# Minibinder variants against 7,8-dihydroneopterin aldolase

A glutamate on a short helix of the target, 7,8-dihydroneopterin aldolase, stood out at this site: the starting 70-residue minibinder packed against it, hydrogen-bonded to it and formed a salt bridge with it. All structures and binding outcomes here came from prediction, and none was measured.

Target sequence: MFVQTVALKEVKFHAYHGFYPEEQLIGNHFLVDVEVTFTPKGNTEELEFTVNYEVINTVVTAEMKNTQKLLETVVKNILDQLISIYPFVTTAVVGIKKLHPPMPGEIGHSFVQLSYTSQK

Starting binder: SNFTEEELEELMAEQMAAIIKELAEIRARYAAEGETDPDAWGREEDMEALQAIMAKSWYYRGQLEAKRAQ

In silico complex, binder last:
């Protein structure tokens, strides 16, 4: 039995997610990671039987333009859409780093991640 | 040193005004370079300049929240 992984890693965005008004005005730089796993279906070369990372990029890009106060909302929205599009995935993980967050100290990034595991 | 709540609110308003002014200047520079999308800015150096002003706002906000919690 094989487990296949499809992922996009360190997808870069200037986006406006943030809890405070000045964050939503200036924005921040974000890195998005998406990884899904599934059991490959037979010996087919058809895109409908795998996860297309171009679809992942489209979903991520749209949600990064949909400004939210909390990154937890963003990761949940991305994850929900990917599971809906690809109900055959076994696991899915979405993570977002906010680079140089506006907090005291020399913090390289803050990080929020949500993981899904199918009960099947 | 020790700011009152009113002074902290004024300082935060000053930082917001500084952000708005700096952002307008950045967008004008991008437009002069031929950029037509007002949201297509965000070079690292421009973000760093704005983040420095935002850090001051966060500093004052932290002090204000601490005073209000007493």

The binder's first helix lay against target Pro21, Glu22, Leu25 and Ile26. A binder loop reached target His14, Tyr16 and His29, and the second helix ran past target Ile26 to Tyr20 and Pro102. Each design made one change to the parent sequence, meaning the best design up to that point.

## Gly42→His

With Gly42→His, predicted binding was essentially unchanged. The backbone of this binder loop glycine had hydrogen-bonded to target His29. Histidine gave up that bond and rested against target His14, while binder Trp41 lost its backbone bond to His14. The gain and losses may have offset each other.

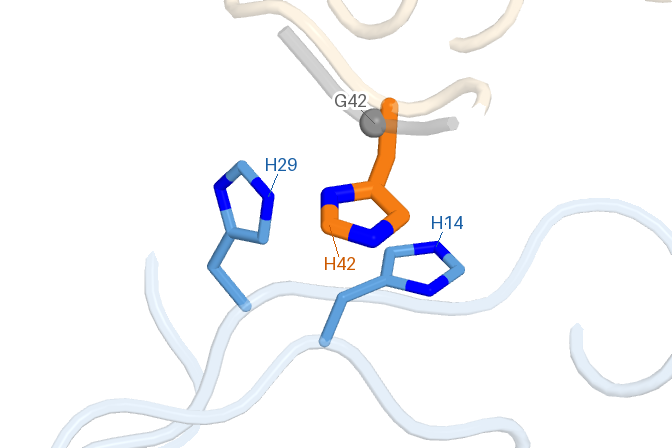
Gly42→His near target His14 and His29, with the old side chain gray, the new one orange and target residues blue. In every panel, a dashed line is a polar contact in that particular model; the discussion ignores those that don't recur across predictions.

## Met54→Lys

By the model's reckoning, the Met54→Lys design bound about as well as the parent sequence. In the binder's second helix, methionine had touched target Glu22, Glu23, Ile26 and Pro102. Lysine kept the last two and hydrogen-bonded to target Asn28, its long carbon stem probably standing in for methionine.

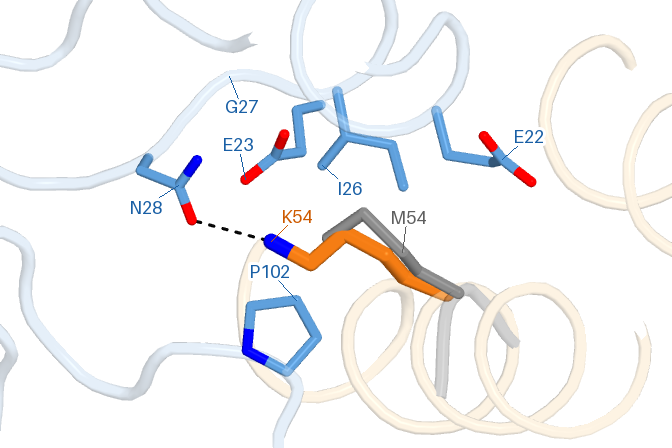
Met54→Lys with target Glu22, Glu23, Ile26, Asn28 and Pro102.

## Met47→Tyr

Met47→Tyr was neutral for predicted binding. Like methionine at this second-helix position, tyrosine lay against target His14, Ile26 and Asn28, and it also reached His29 and bonded to its backbone. In the binder loop, Asp39 gained a hydrogen bond to target Tyr16, but Trp41 lost its bonds to target His14 and Tyr16, suggesting an even trade.

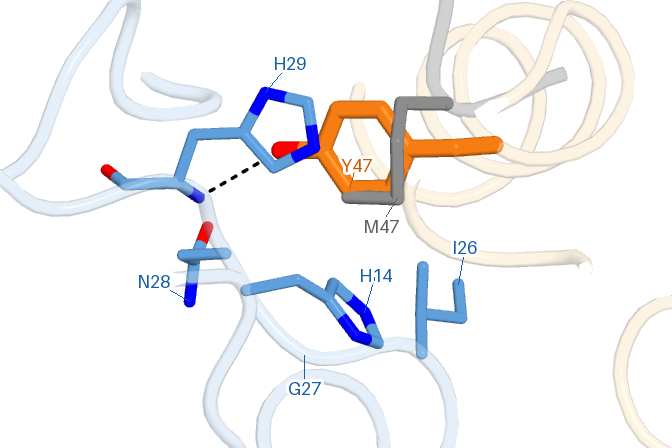
Met47→Tyr with target His14, Ile26, Asn28 and His29.

## Met54→Phe

With Met54→Phe present, the binder's modelled hold on the target tightened. Phenylalanine retained methionine's contacts with target Glu22, Glu23, Ile26 and Pro102 and added Tyr20. A rigid nonpolar ring plausibly suited this surface, even though binder Leu23 parted from target Leu25 and binder Trp58 from target Glu23. This design became the parent sequence.

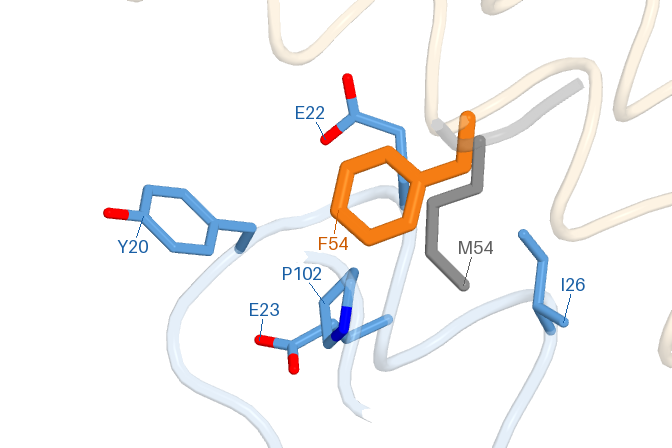
Met54→Phe among target Tyr20, Glu22, Glu23, Ile26 and Pro102.

## Glu44→His

For computed binding, Glu44→His was neutral. Early in the binder's second helix, the glutamate had hydrogen-bonded to target His29, whereas histidine found no lasting partner. That bond apparently added little, as is common for polar contacts that compete with water.

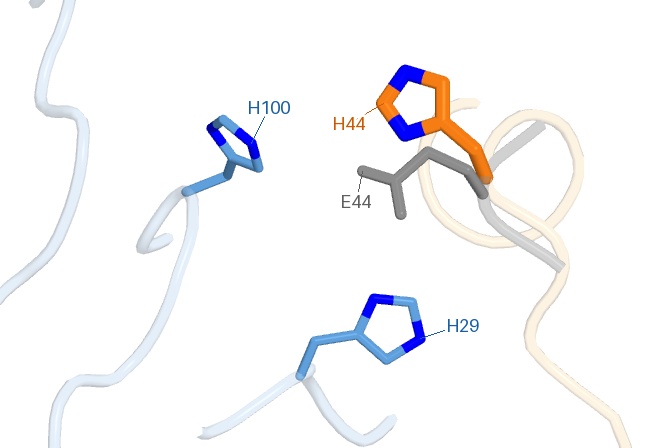
Glu44→His near target His29 and His100.

## Gln51→His

Gln51→His left predicted binding about level with the parent sequence. The glutamine, in the binder's second helix, had only grazed target Asn28 and His100. Histidine settled against target Ile26 and hydrogen-bonded to the backbone of Gly27. The contacts did not explain why this closer fit brought no benefit.

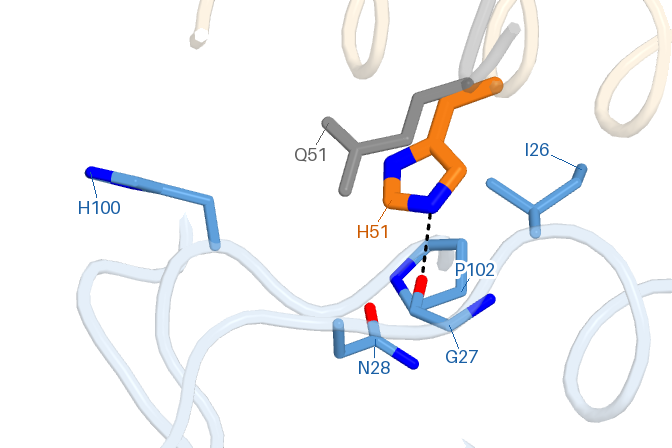
Gln51→His with target Ile26, Gly27, Asn28 and His100.

## Ser57→Glu

The Ser57→Glu design was predicted to be about as good a binder as the parent sequence. This second-helix serine had hydrogen-bonded to target Glu22, and glutamate instead pressed against it, bringing two negative charges together. Binder Met16 left target Pro21 and binder Phe54 left target Tyr20, while binder Leu23 regained target Leu25. Why the likely repulsion was tolerated was unclear.

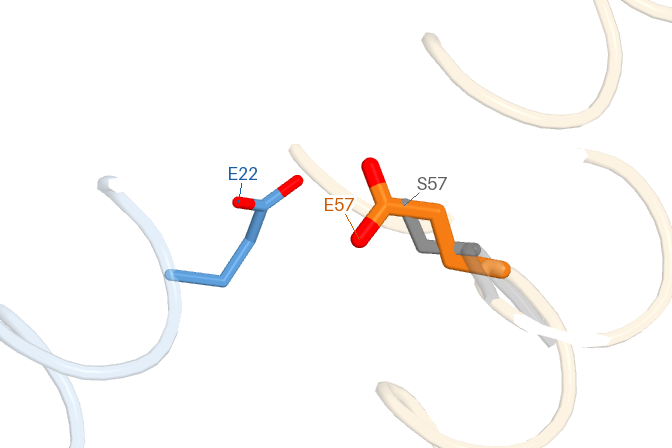
Ser57→Glu beside target Glu22.

## Trp41→Phe

Trp41→Phe was neutral for modelled binding. The binder's loop tryptophan had rested on target His14 and Ile26, with a hydrogen bond to Tyr16 and a backbone bond to His14. Phenylalanine merely brushed His14. New packing of binder Leu23 on target Leu25 and binder Gln51 on target His100 may have compensated.

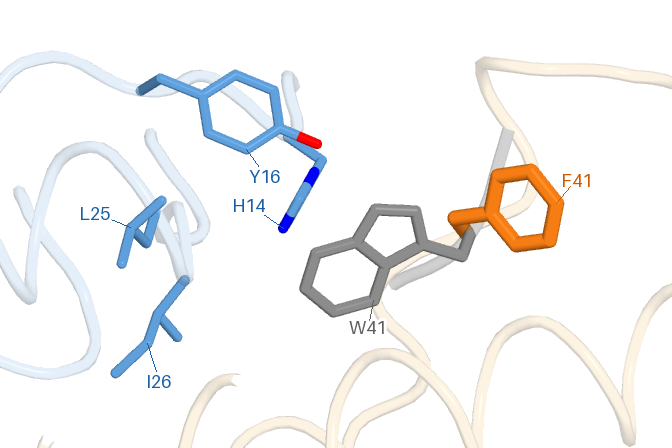
Trp41→Phe with target His14, Tyr16, Leu25 and Ile26.

## Gly42→Asn

With Gly42→Asn in place, the binder's predicted grip held steady. Asparagine preserved the backbone bond to target His29 but added no packing of its own. Elsewhere, small shifts seemed to cancel: binder Met47 reached target His29 and His100, binder Leu23 replaced Met16 on target Leu25, and binder Trp41 lost its bond to target Tyr16.

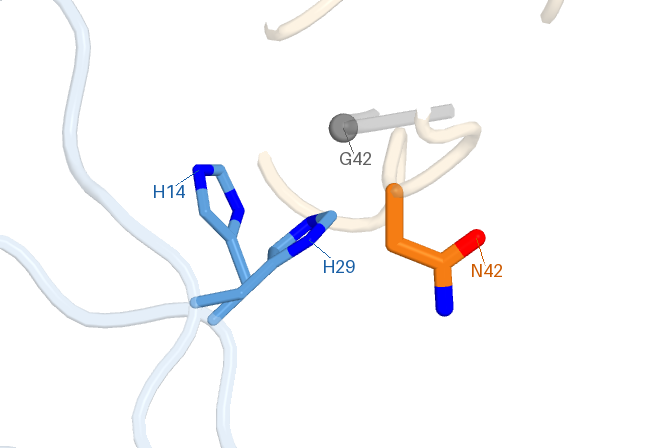
Gly42→Asn near target His14 and His29.

## Met47→Asn

For predicted binding, Met47→Asn was detrimental. Methionine had covered target His14 and Ile26, but the shorter, polar asparagine scarcely reached them or their neighbors. Binder Trp41 also lost its backbone bond to target His14, and binder Phe54 its contact with target Tyr20. Since tyrosine had been tolerated, position 47 appeared to need enough bulk to reach the surface.

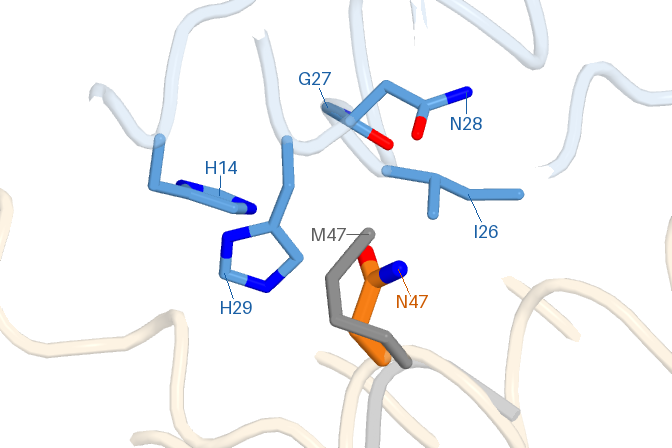
Met47→Asn with target His14, Ile26, Gly27, Asn28 and His29.

## Met16→Glu

With Met16→Glu, computed binding deteriorated relative to the parent sequence. From the binder's first helix, methionine had lain across target Pro21, Glu22 and Leu25. Glutamate made only glancing contact with Leu25. Lost nonpolar packing was the likely cost, perhaps compounded by a negative charge near target Glu22.

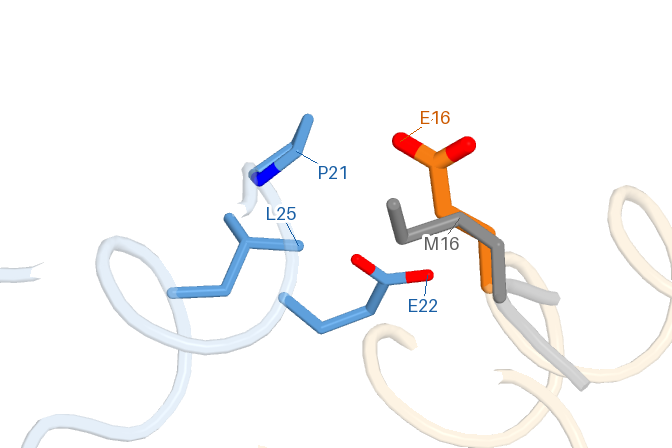
Met16→Glu with target Pro21, Glu22 and Leu25.

## Met16→Tyr

By the model's reckoning, the Met16→Tyr design roughly matched the parent sequence. The binder's new tyrosine covered target Pro21, Glu22 and Leu25 as methionine had, although binder Phe54 slipped away from target Tyr20. An aromatic ring seemed able to supply the packing that glutamate could not.

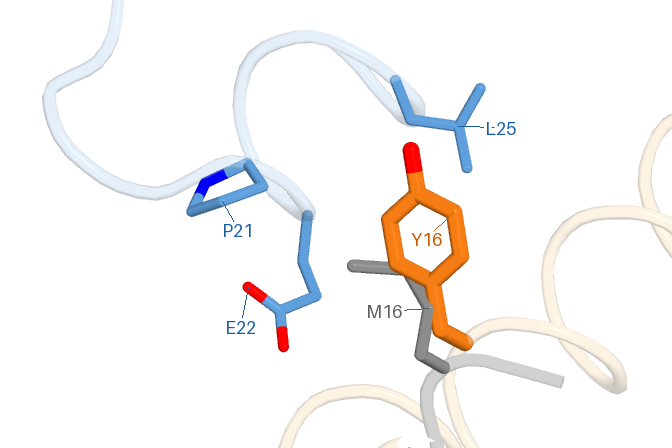
Met16→Tyr with target Pro21, Glu22 and Leu25.

## Phe54→Val

Phe54→Val was neutral for predicted binding. Valine kept target Glu22, Ile26 and Pro102 but fell short of Tyr20 and Glu23. Among other shifts, binder Gln51 bonded to the backbone of target His100, and binder Ile19 left target Glu22 and Ile26. Nonpolar character at position 54 may therefore have mattered more than reaching Tyr20.

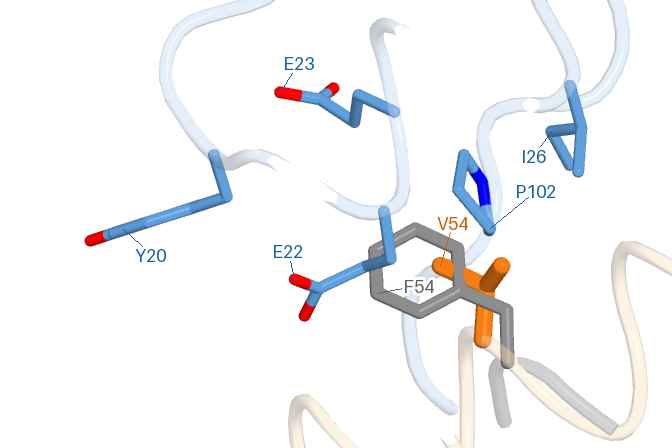
Phe54→Val among target Tyr20, Glu22, Glu23, Ile26 and Pro102.

## Trp58→Leu

Once Trp58→Leu was present, the binder's predicted hold tightened. This second-helix tryptophan had spread over target Tyr20, Pro102, Met103 and Pro104. Leucine touched only Tyr20 and Pro102, while binder Gln51 gained packing on target His100. The smaller side chain may have let the helix sit more comfortably, though the contacts alone did not explain the gain. Leu58 joined Phe54 in the parent sequence.

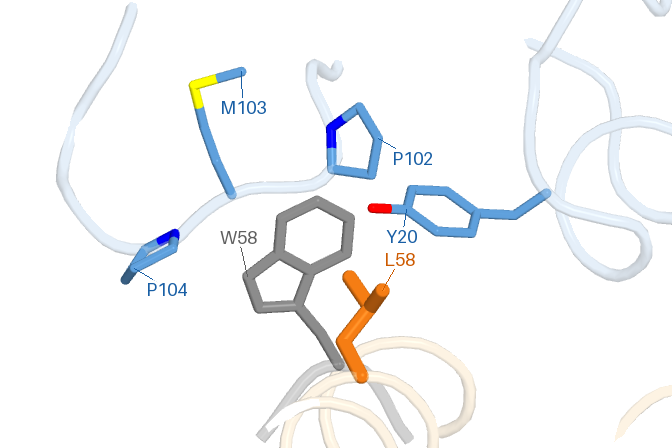
Trp58→Leu with target Tyr20, Pro102, Met103 and Pro104.

## Met16→Tyr alongside Leu58

For modelled binding, Met16→Tyr was neutral in the updated parent sequence too. Tyrosine again took over methionine's contacts with target Pro21, Glu22 and Leu25, this time with no shifts elsewhere. The two side chains appeared interchangeable, and methionine stayed.

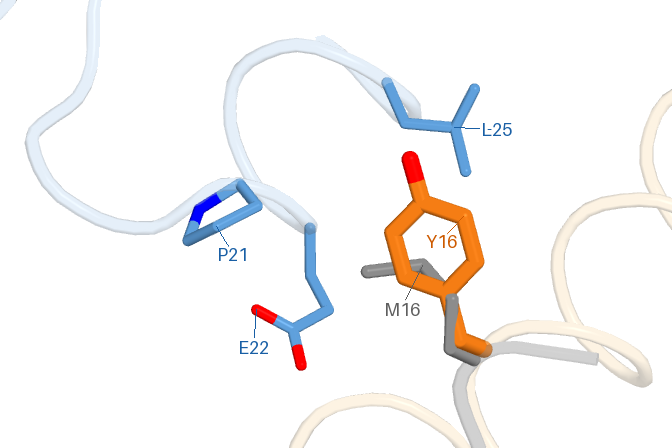
Met16→Tyr beside target Pro21, Glu22 and Leu25.

## Phe54→His

Phe54→His weakened predicted binding relative to the parent sequence. Histidine kept target Glu22, Glu23, Ile26 and Pro102 but lost Tyr20. Binder Glu44 also lost its bonds to target His29 and His100, and binder Gln51 its packing on His100. Valine had given up Tyr20 without penalty, so likelier causes were those other losses or a polar ring lying against target Ile26 and Pro102.

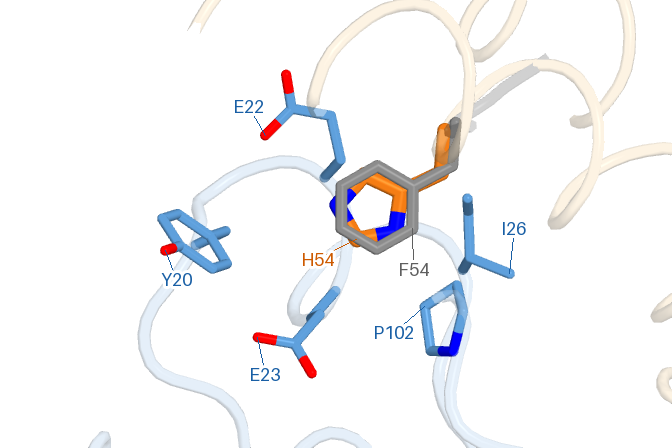
Phe54→His among target Tyr20, Glu22, Glu23, Ile26 and Pro102.

## Gly42→Leu

By the model's reckoning, the Gly42→Leu design was a stronger binder than the parent sequence. Leucine both kept the backbone bond to target His29 and packed against His14. Histidine and asparagine had each managed only one of these in earlier parent sequences, so the combination plausibly mattered. Binder Asp39 also engaged target Tyr16 and binder Ile20 reached target Leu25, while binder Trp41 lost target Ile26 and its backbone bond to His14. The change was kept.

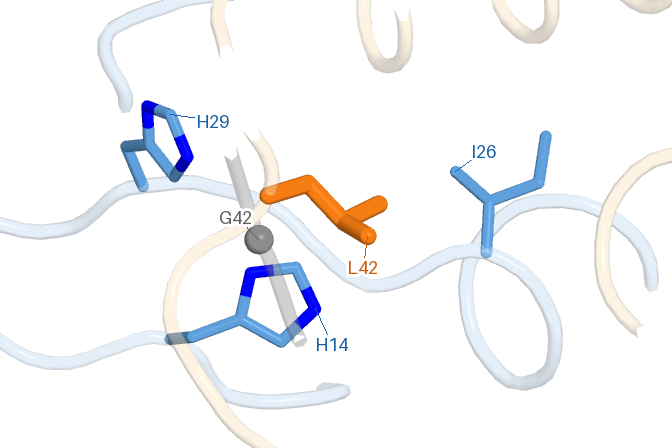
Gly42→Leu with target His14, Ile26 and His29.

## Gly42→Leu, Met54→Phe and Trp58→Leu together

The best design overall carried these three changes and was predicted to bind far better than the start, with a confidently modelled interface.

Final binder: SNFTEEELEELMAEQMAAIIKELAEIRARYAAEGETDPDAWLREEDMEALQAIFAKSLYYRGQLEAKRAQ

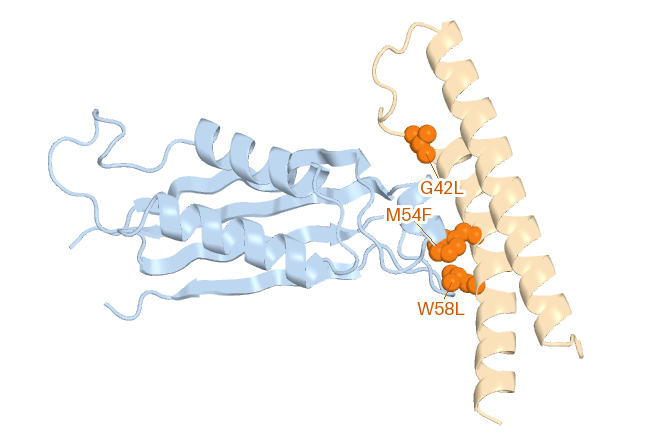
The whole final complex, with the target pale blue, the binder pale orange and the side chains that differ from the start as orange spheres.

## What the target asked of a binder

The predictions favored nonpolar packing around the target's short helix and Pro102. Binder position 54 did best with phenylalanine, with valine about equal, and position 58 preferred leucine to tryptophan. Binder positions 16 and 47 each accepted methionine or tyrosine. In the loop, the favored residue was Leu42, which lay on target His14 while its backbone bonded to His29.

In the final model, binder Ile19, Ile20 and Leu23 covered target Leu25, and binder Arg61 formed the salt bridge with target Glu22, but none of these was varied. The changes tried at binder positions 41, 44, 51 and 57 made little predicted difference, even when hydrogen bonds came or went. The predictions argued against short or compact polar side chains at the packing positions: glutamate at 16, asparagine at 47 and histidine at 54.